# Mutating an antibody Fv against an Archaeoglobus cytoplasmic protein

The target is a cytoplasmic protein from Archaeoglobus, possibly just one domain of it.

Target sequence: MGEKFAIFLFTDEEMCMVHAFLYVKELNEKGIEAKLILEGKATAVPKLYADGKGLVGKWYSVAKENGWIDCTCKACSAVTGSLEAAEKEGLRICSDLNGHVSMEKYVSQGYRIIVL

Starting Fv, numbered sequentially along each chain: VH: EVQLQQSGPELVQPGASVKISCKTSGYTYLVSYRHWVKQSHGKSLEWIGGIHRFNGEISYKQSFKDKATLTVDKSSSTAYMELNSLTSEDSAVYYCATFTFQYWGQGTLVTVSA VL: DILLTQSPAILSVSPGERVSFSCRASQSVGVFLHWFQQRINGSPRLLIEYTDDLISGIPSRFSGSGSGTDFTLTINSVESEDIADYYCQQRYRGQITFGSGTKLEIK

A model of the two together, with the target as the first chain:
Amino acid sequence: MGEKFAIFLFTDEEMCMVHAFLYVKELNEKGIEAKLILEGKATAVPKLYADGKGLVGKWYSVAKENGWIDCTCKACSAVTGSLEAAEKEGLRICSDLNGHVSMEKYVSQGYRIIVL
Amino acid sequence: EVQLQQSGPELVQPGASVKISCKTSGYTYLVSYRHWVKQSHGKSLEWIGGIHRFNGEISYKQSFKDKATLTVDKSSSTAYMELNSLTSEDSAVYYCATFTFQYWGQGTLVTVSA
Amino acid sequence: DILLTQSPAILSVSPGERVSFSCRASQSVGVFLHWFQQRINGSPRLLIEYTDDLISGIPSRFSGSGSGTDFTLTINSVESEDIADYYCQQRYRGQITFGSGTKLEIK
Repeated sequence: MGEKFAIFLFTDEEMCMVHAFLYVKELNEKGIEAKLILEGKATAVPKLYADGKGLVGKWYSVAKENGWIDCTCKACSAVTGSLEAAEKEGLRICSDLNGHVSMEKYVSQGYRIIVL
Repeated sequence: EVQLQQSGPELVQPGASVKISCKTSGYTYLVSYRHWVKQSHGKSLEWIGGIHRFNGEISYKQSFKDKATLTVDKSSSTAYMELNSLTSEDSAVYYCATFTFQYWGQGTLVTVSA
Repeated sequence: DILLTQSPAILSVSPGERVSFSCRASQSVGVFLHWFQQRINGSPRLLIEYTDDLISGIPSRFSGSGSGTDFTLTINSVESEDIADYYCQQRYRGQITFGSGTKLEIK
């Protein structure tokens, strides 16, 4: 039995976003399954940081290309104008809770939840 | 600390098979993936493939799909690579490495005699 | 496959000199470019991951830079223990390739 984590990132504050990306990186690289879910204002990341530039862009690109971003919220992405960018970036778009991402599906699979 | 210990050198005949082991000690929880890399004498490094210890997922470089078979023994923290139908072109040092390539085995020399 | 071209094949420098190793990718690999050292009869040693992140325990005289297709490893003051072959590696989109290598010699 190993712990596994689902990290729900809501904020677009740069230090919070960078830490979310670095935590998901550290855990996975050390063999602890972790998934990142983009919610709220963080759904703008695929639109604003697709070029991989800057600190946020670097760690976003690492998390994306390693498959650690499990999905991005459809309803929130519509609000931030980021749906097309999320598709271009190859991110899965989730809408299984009235257009948002179901937290219960991670809980039922044994994920511990971290919200940022 | 993580350490990867590979099985010793192999001298084999053309057409034979060889199975190389890579045993990991230290963080059993942290070393969930094993890469395999080939280095022919005087040449660069060539990625062969990798295997995830817990879920058994395997990826191969296309050129090695019919040459190499990767397996893992979950209970012993040991990964294996079997090379089949050996030719002189398979003579090389073979390394195993962890997911981030931070830890490498000492290498296993495989020599295919003429 | 993504081809990594390292140039030159051999660098020959005096102790204390600054040296730079070039790695050029045939297509963009973003930040997914890593650097290794391999001393004679040794296993490869990871120096830098993700372009510019120095691995714990690697001397601070090593640094990395670049993006996309053009990457540089720099040793700001070469020491005799740095005699080795140096390889770049990319890990973009699950594809892993190594460069051809650059041999560092000390005059």

All structures and effects on binding described here are computer predictions, and none is a laboratory measurement.

## Trial 1: light Y50->R

Light Y50->R, in CDR-L2, is predicted to be damaging relative to the starting design, our initial reference. Neither version settles into a reliable position on the target, so contacts cannot explain why a flexible cation does worse than an aromatic ring. The tyrosine stays.

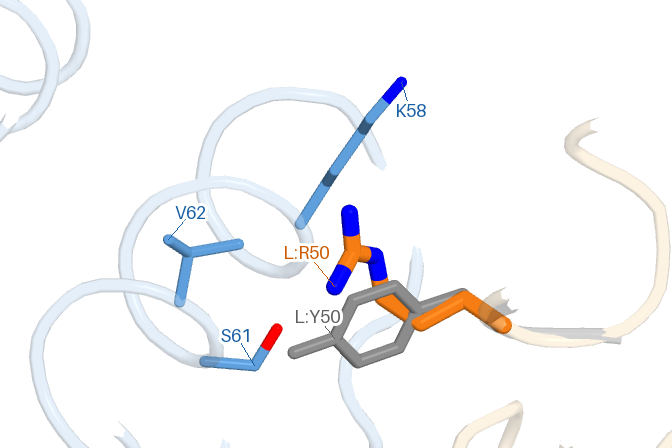
Light Y50->R near target K58, S61 and V62, with the earlier binder overlaid on the new pose (old side chain gray, new one orange, target residues blue). Throughout, dashed lines are the polar contacts of just the one model drawn; the discussion ignores those that don't recur across predictions.

## Trial 2: light F32->G and light R93->Y

This pair underperforms in silico and is dropped. It removes a ring from CDR-L1 and exchanges a positive charge for a ring in CDR-L3. The placement of the Fv remains uncertain, leaving no contacts to compare and no way to separate the two effects.

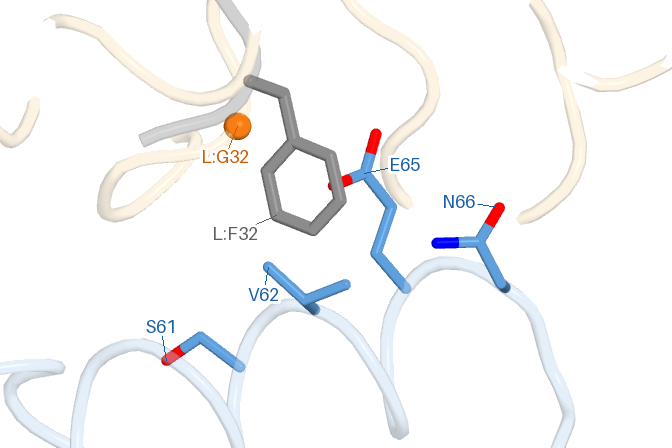
Light F32->G with target S61, V62, E65 and N66.

## Trial 3: light D53->S

Light D53->S outperforms the starting design in silico and becomes the reference. The Fv now has a credible pose, in which this CDR-L2 serine hydrogen bonds to K58 on a target helix.

You might expect aspartate to be the better partner for a lysine, but light D52 already forms a salt bridge with target K58, and light E49 is acidic too. My inference is that a small, neutral hydroxyl supplies a polar contact without crowding more negative charge into this stretch.

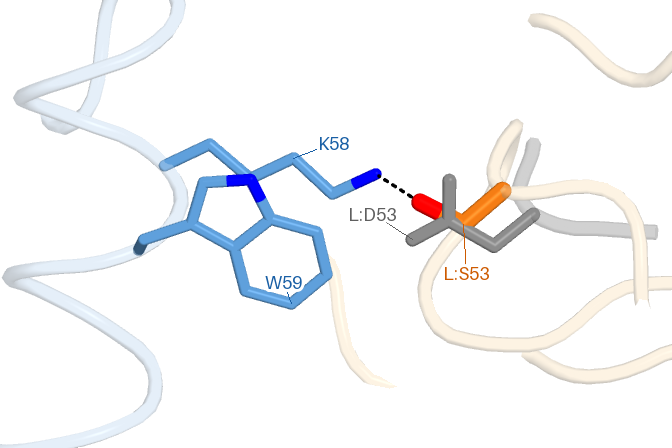
Light D53->S with target K58 and W59.

## Trial 4: heavy Y27->Q and light Y50->R

The combination is predicted to be severely damaging, and is rejected. In the reference, heavy Y27 in CDR-H1 rests against target K30. Light Y50 fits against target K25, W59 and V62 and makes a backbone hydrogen bond with target K58.

The variant has no dependable pose. Aromatic rings pair well with the hydrocarbon part of a lysine, and both are lost here. Arginine may also be repelled by those target lysines.

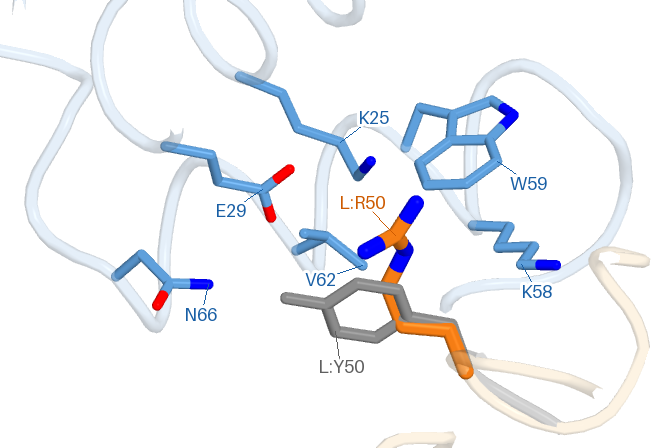
Light Y50->R, overlaid on the earlier design's pose, with target K25, E29, K58, W59, V62 and N66.

## Trial 5: heavy Y29->W, light V31->I and light D52->Y

These mutations underperform badly in silico, so the reference stands. Beforehand, heavy Y29 lies against I32 in a target loop, light V31 grazes target S61 and V62, and light D52 pairs with target K58. Afterward, the Fv cannot be placed reliably. Tyrosine cannot replace the salt bridge, which is one plausible cause, though the other side chains also grow and could contribute.

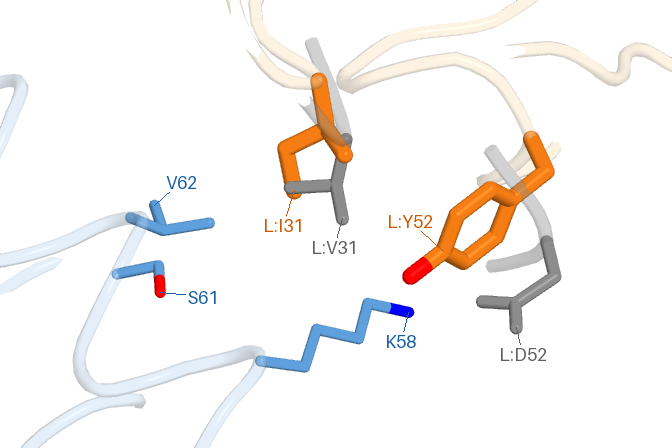
Light V31->I and light D52->Y with target K58, S61 and V62.

## Trial 6: light F32->L

Light F32->L is predicted to be tolerated, with no clear gain, and is not adopted. The phenylalanine sits against target V62 and E65, while the leucine contacts target E65 and N66.

Nearby, light V31 gains a backbone hydrogen bond with target E65, but light Y50 loses its packing with target W59 and light R93 loses its salt bridge to target E65. These changes may roughly cancel. The position evidently accepts a hydrophobic side chain without a ring.

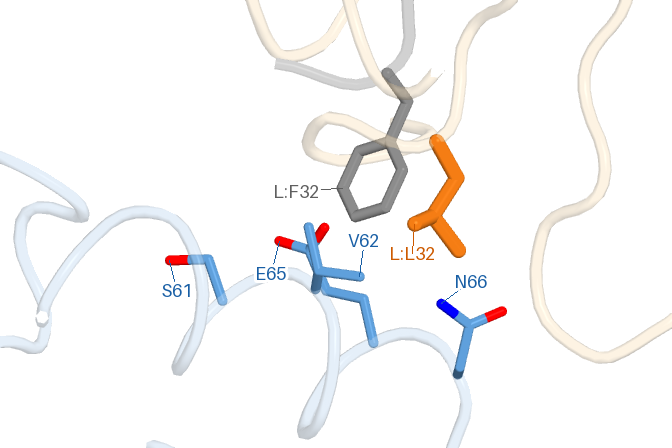
Light F32->L with target S61, V62, E65 and N66.

## Trial 7: light R93->Q

In silico, light R93->Q performs about as well as the reference, which stays in place. The arginine's salt bridge with target E65 gives way to a faint contact from glutamine, and heavy F99 in CDR-H3 stops packing against target E29. This ion pair seems dispensable, perhaps because water competes well for both charges.

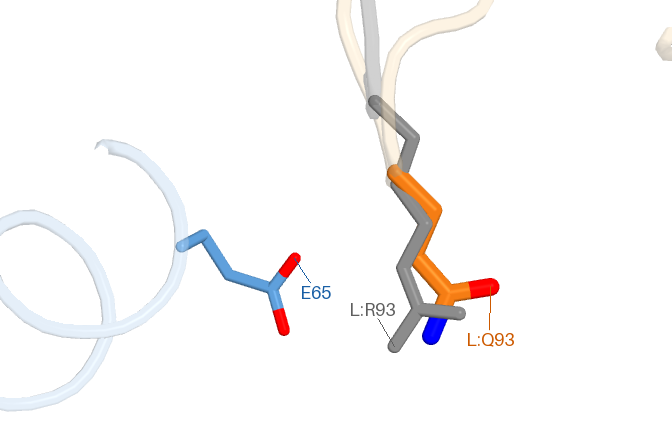
Light R93->Q with target E65.

## Trial 8: heavy Y29->F, heavy S32->N and light Y50->F

This set is predicted to be highly damaging and is discarded. The reference has heavy Y29 against target I32, heavy S32 brushing target G31, and light Y50 among target K25, K58, W59 and V62. The variant yields no trustworthy pose.

Both rings survive, so the trouble could be a missing tyrosine hydroxyl or the larger asparagine beside target G31. The contacts do not tell us which.

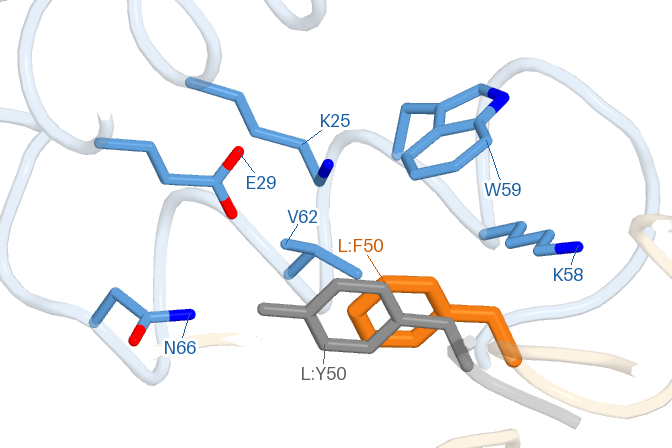
Light Y50->F with target K25, E29, K58, W59, V62 and N66.

## Trial 9: heavy Y27->D, heavy Y29->K and light Y50->R

Replacing these tyrosines with charged residues underperforms by a wide margin in silico, and none of the changes is kept. The rings had covered target K30, target I32 and the target patch around K25 and V62, respectively. Now the pose is unresolved. Aspartate could in principle pair with target K30, but any such benefit appears too small to offset the combined changes.

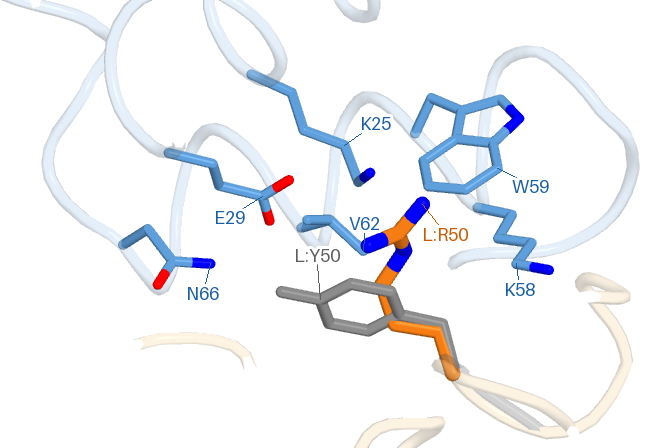
Light Y50->R with target K25, E29, K58, W59, V62 and N66, shown on the earlier design's pose.

## Trial 10: light D52->I and light Y92->F

A large drop is predicted for this damaging pair, so the reference holds. Light D52 had its salt bridge to target K58, whereas light Y92 in CDR-L3 only skimmed target E65. With no reliable pose for the variant, I suspect the lost carboxylate more than the lost hydroxyl, although this trial does not isolate it.

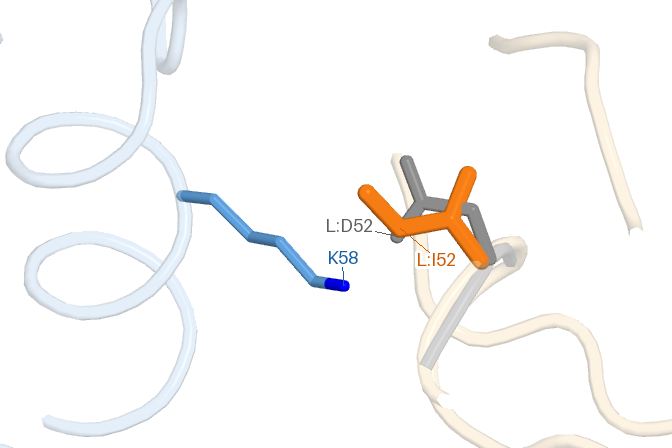
Light D52->I beside target K58, superimposed on the earlier design's pose.

## Trial 11: heavy L30->G, light S53->R and light Y92->K

The variant strongly underperforms in silico and is set aside. It gives up the packing of heavy L30 against target K30, the hydrogen bond from light S53 to target K58, and the slight contact of light Y92 with target E65. No convincing pose replaces them. Glycine has no side chain to pack with, and arginine at light 53 would probably face repulsion from target K58.

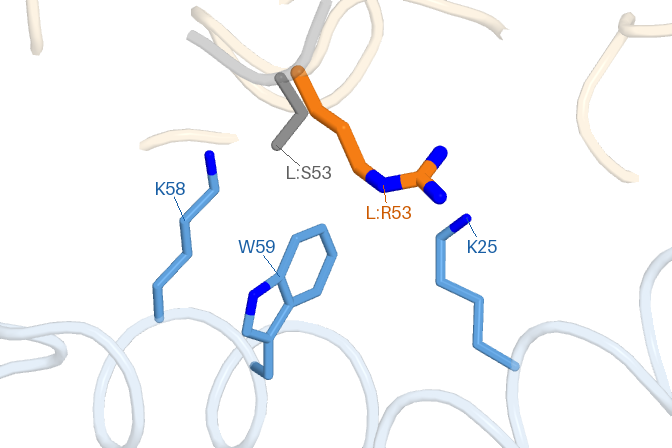
Light S53->R with target K25, K58 and W59.

## Trial 12: heavy F99->V and light Y50->D

Together these are predicted to be very damaging, and the reference is unchanged. Heavy F99 had leaned on target E29, across from light Y50 and its broad contact with target K25, W59 and V62. With both shortened, the Fv's position becomes uncertain. Aspartate might look attractive near target lysines, but it probably cannot replace a ring's nonpolar surface.

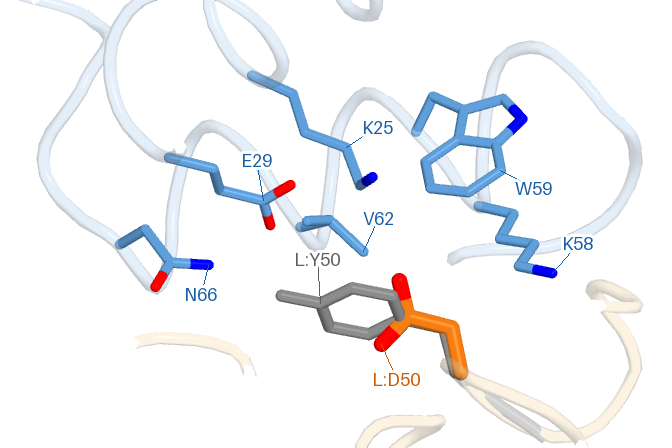
Light Y50->D, placed on the earlier design's pose, with target K25, E29, K58, W59, V62 and N66.

## Trial 13: heavy F99->Y, light V31->T and light S53->F

This trio falls far short of the reference in silico and is not retained. The original residues contact target E29, target S61 and V62 (weakly), and target K58, respectively, while the variant cannot be docked with confidence. Phenylalanine at light 53 adds bulk and cannot make the serine's hydrogen bond, making it a reasonable suspect, but the subtler mutations may matter too.

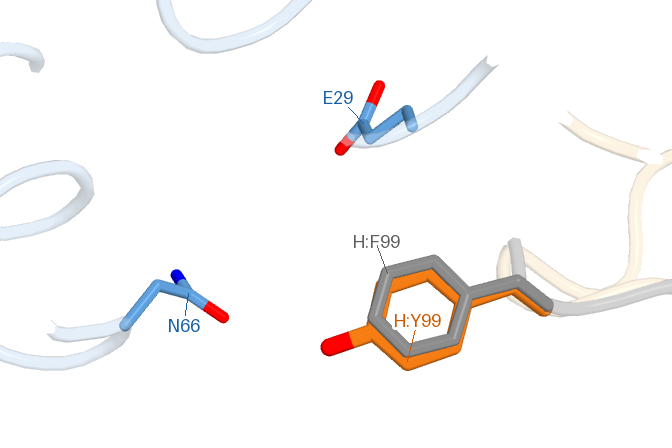
Heavy F99->Y with target E29 and N66, overlaid on the earlier design's pose.

## Trial 14: heavy S32->N and light E49->Q

The pair is predicted to be badly damaging and is rejected. Light E49, a framework residue, forms a salt bridge with target K25 while sitting close to the like charge of target E29. Glutamine would remove both the attraction and the repulsion, and the variant has no credible pose.

The attraction may matter more. However, heavy S32->N, at a marginal contact with target G31, also appeared in trial 8 and could be responsible instead.

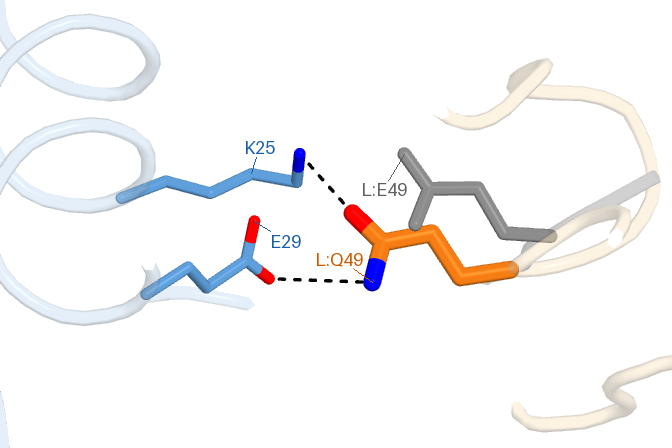
Light E49->Q with target K25 and E29.

## Trial 15: heavy T100->S, light G30->L and light F32->L

This combination outperforms the reference in silico and replaces it. In CDR-L1, light G30 had no consistent target contact, whereas the leucine reaches target A50, D51, S61, K64 and E65, all lightly. Light L32 keeps the phenylalanine's contacts with target V62 and E65. In CDR-H3, heavy S100 touches target E29 less than threonine did, and elsewhere light Y50 loses its packing with target W59.

Light F32->L was neutral alone, so the gain probably involves one or both of the other mutations. The wider reach of CDR-L1 is a possible explanation.

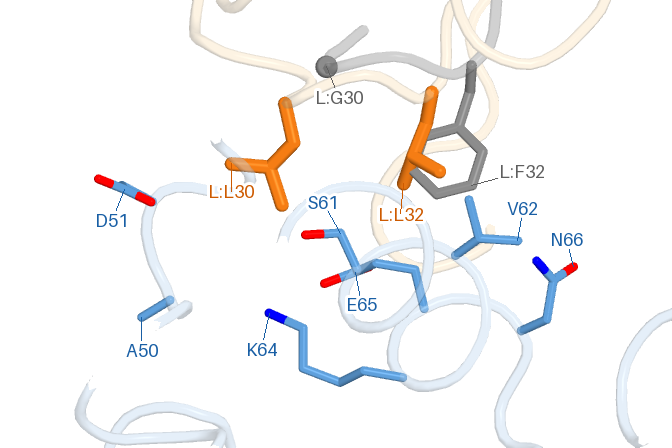
Light F32->L and light G30->L with target A50, D51, S61, V62, K64, E65 and N66.

## Trial 16: heavy F99->D and light D52->T

These mutations underperform sharply in silico, leaving the trial 15 design as the reference. There, heavy F99 nestles against target E29 and W68, and light D52 still pairs with target K58. The variant's pose is unreliable. Either change could explain that: one puts an acid where a ring met a glutamate, and the other removes a salt bridge.

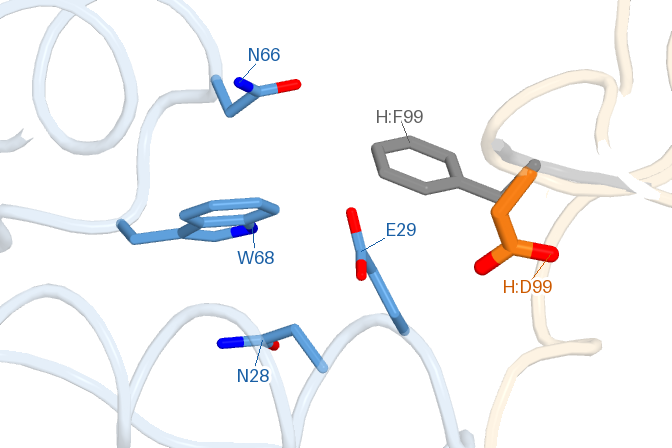
Heavy F99->D on the earlier design's pose, with target N28, E29, N66 and W68.

## Trial 17: heavy Y29->R and light L30->N

The pair is predicted to be strongly advantageous, and both mutations are carried forward. Heavy R29 lies along target G31 as well as I32, extending the tyrosine's contact. Light N30 brushes target A50, D51, G52 and S61, trading the leucine's glancing contacts with target K64 and E65 for one with G52. Light L32 no longer packs against target V62.

Arginine may follow the target loop better, and asparagine may suit a fairly polar edge. Neither can be credited alone, and these modest contact changes do not fully explain so large a gain. Positive charge is not an established cause either, since lysine at heavy 29 was part of the poor variant in trial 9.

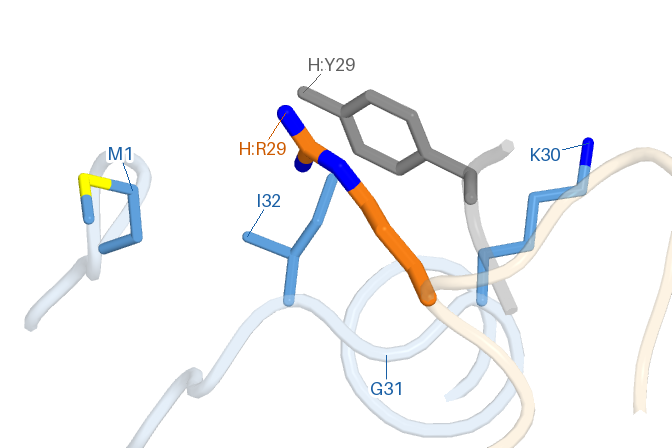
Heavy Y29->R with target M1, K30, G31 and I32.

## The resulting design and what the target wants

The trial 17 design is the best overall, far outperforming the start in silico and giving a confidently modelled interface. It carries heavy Y29->R, heavy T100->S, light G30->N, light F32->L and light D53->S.

Final sequence: VH: EVQLQQSGPELVQPGASVKISCKTSGYTRLVSYRHWVKQSHGKSLEWIGGIHRFNGEISYKQSFKDKATLTVDKSSSTAYMELNSLTSEDSAVYYCATFSFQYWGQGTLVTVSA VL: DILLTQSPAILSVSPGERVSFSCRASQSVNVLLHWFQQRINGSPRLLIEYTDSLISGIPSRFSGSGSGTDFTLTINSVESEDIADYYCQQRYRGQITFGSGTKLEIK

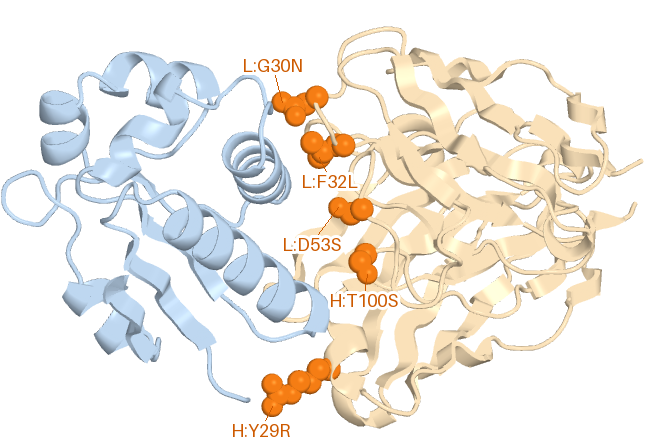
The whole final complex, with the target pale blue, the binder pale orange and side chains that differ from the start as orange spheres.

The predictions favor a light chain that complements the target's helical lysines: light E49 paired with target K25, light D52 paired with target K58, and a small neutral hydroxyl at light 53. That serine is the only improvement demonstrated by a single mutation. They also favor tyrosine at light 50, which ends up against target K25 and V62 and hydrogen bonded to target K58 and N66.

On the heavy chain, the modelled interface relies on side chains with room to pack: heavy Y27 and L30 on target K30, heavy R29 along target G31 and I32, heavy F54 on target E33, and heavy F99 on target E29 and W68, with heavy S100 alongside. Heavy Y27 also hydrogen bonds to the backbone of target K30.

There is more freedom around target E65, which light L32 and Y92 contact. Leucine or phenylalanine works at light 32, and light 93 need not be charged. At the nearby edge, the best design has asparagine at light 30.

The predictions argue against replacing light Y50 or heavy F99, removing the acids at light 49 and 52, enlarging light S53, or putting asparagine at heavy 32. Most of those warnings come from combined mutations, so they are less certain for any one position.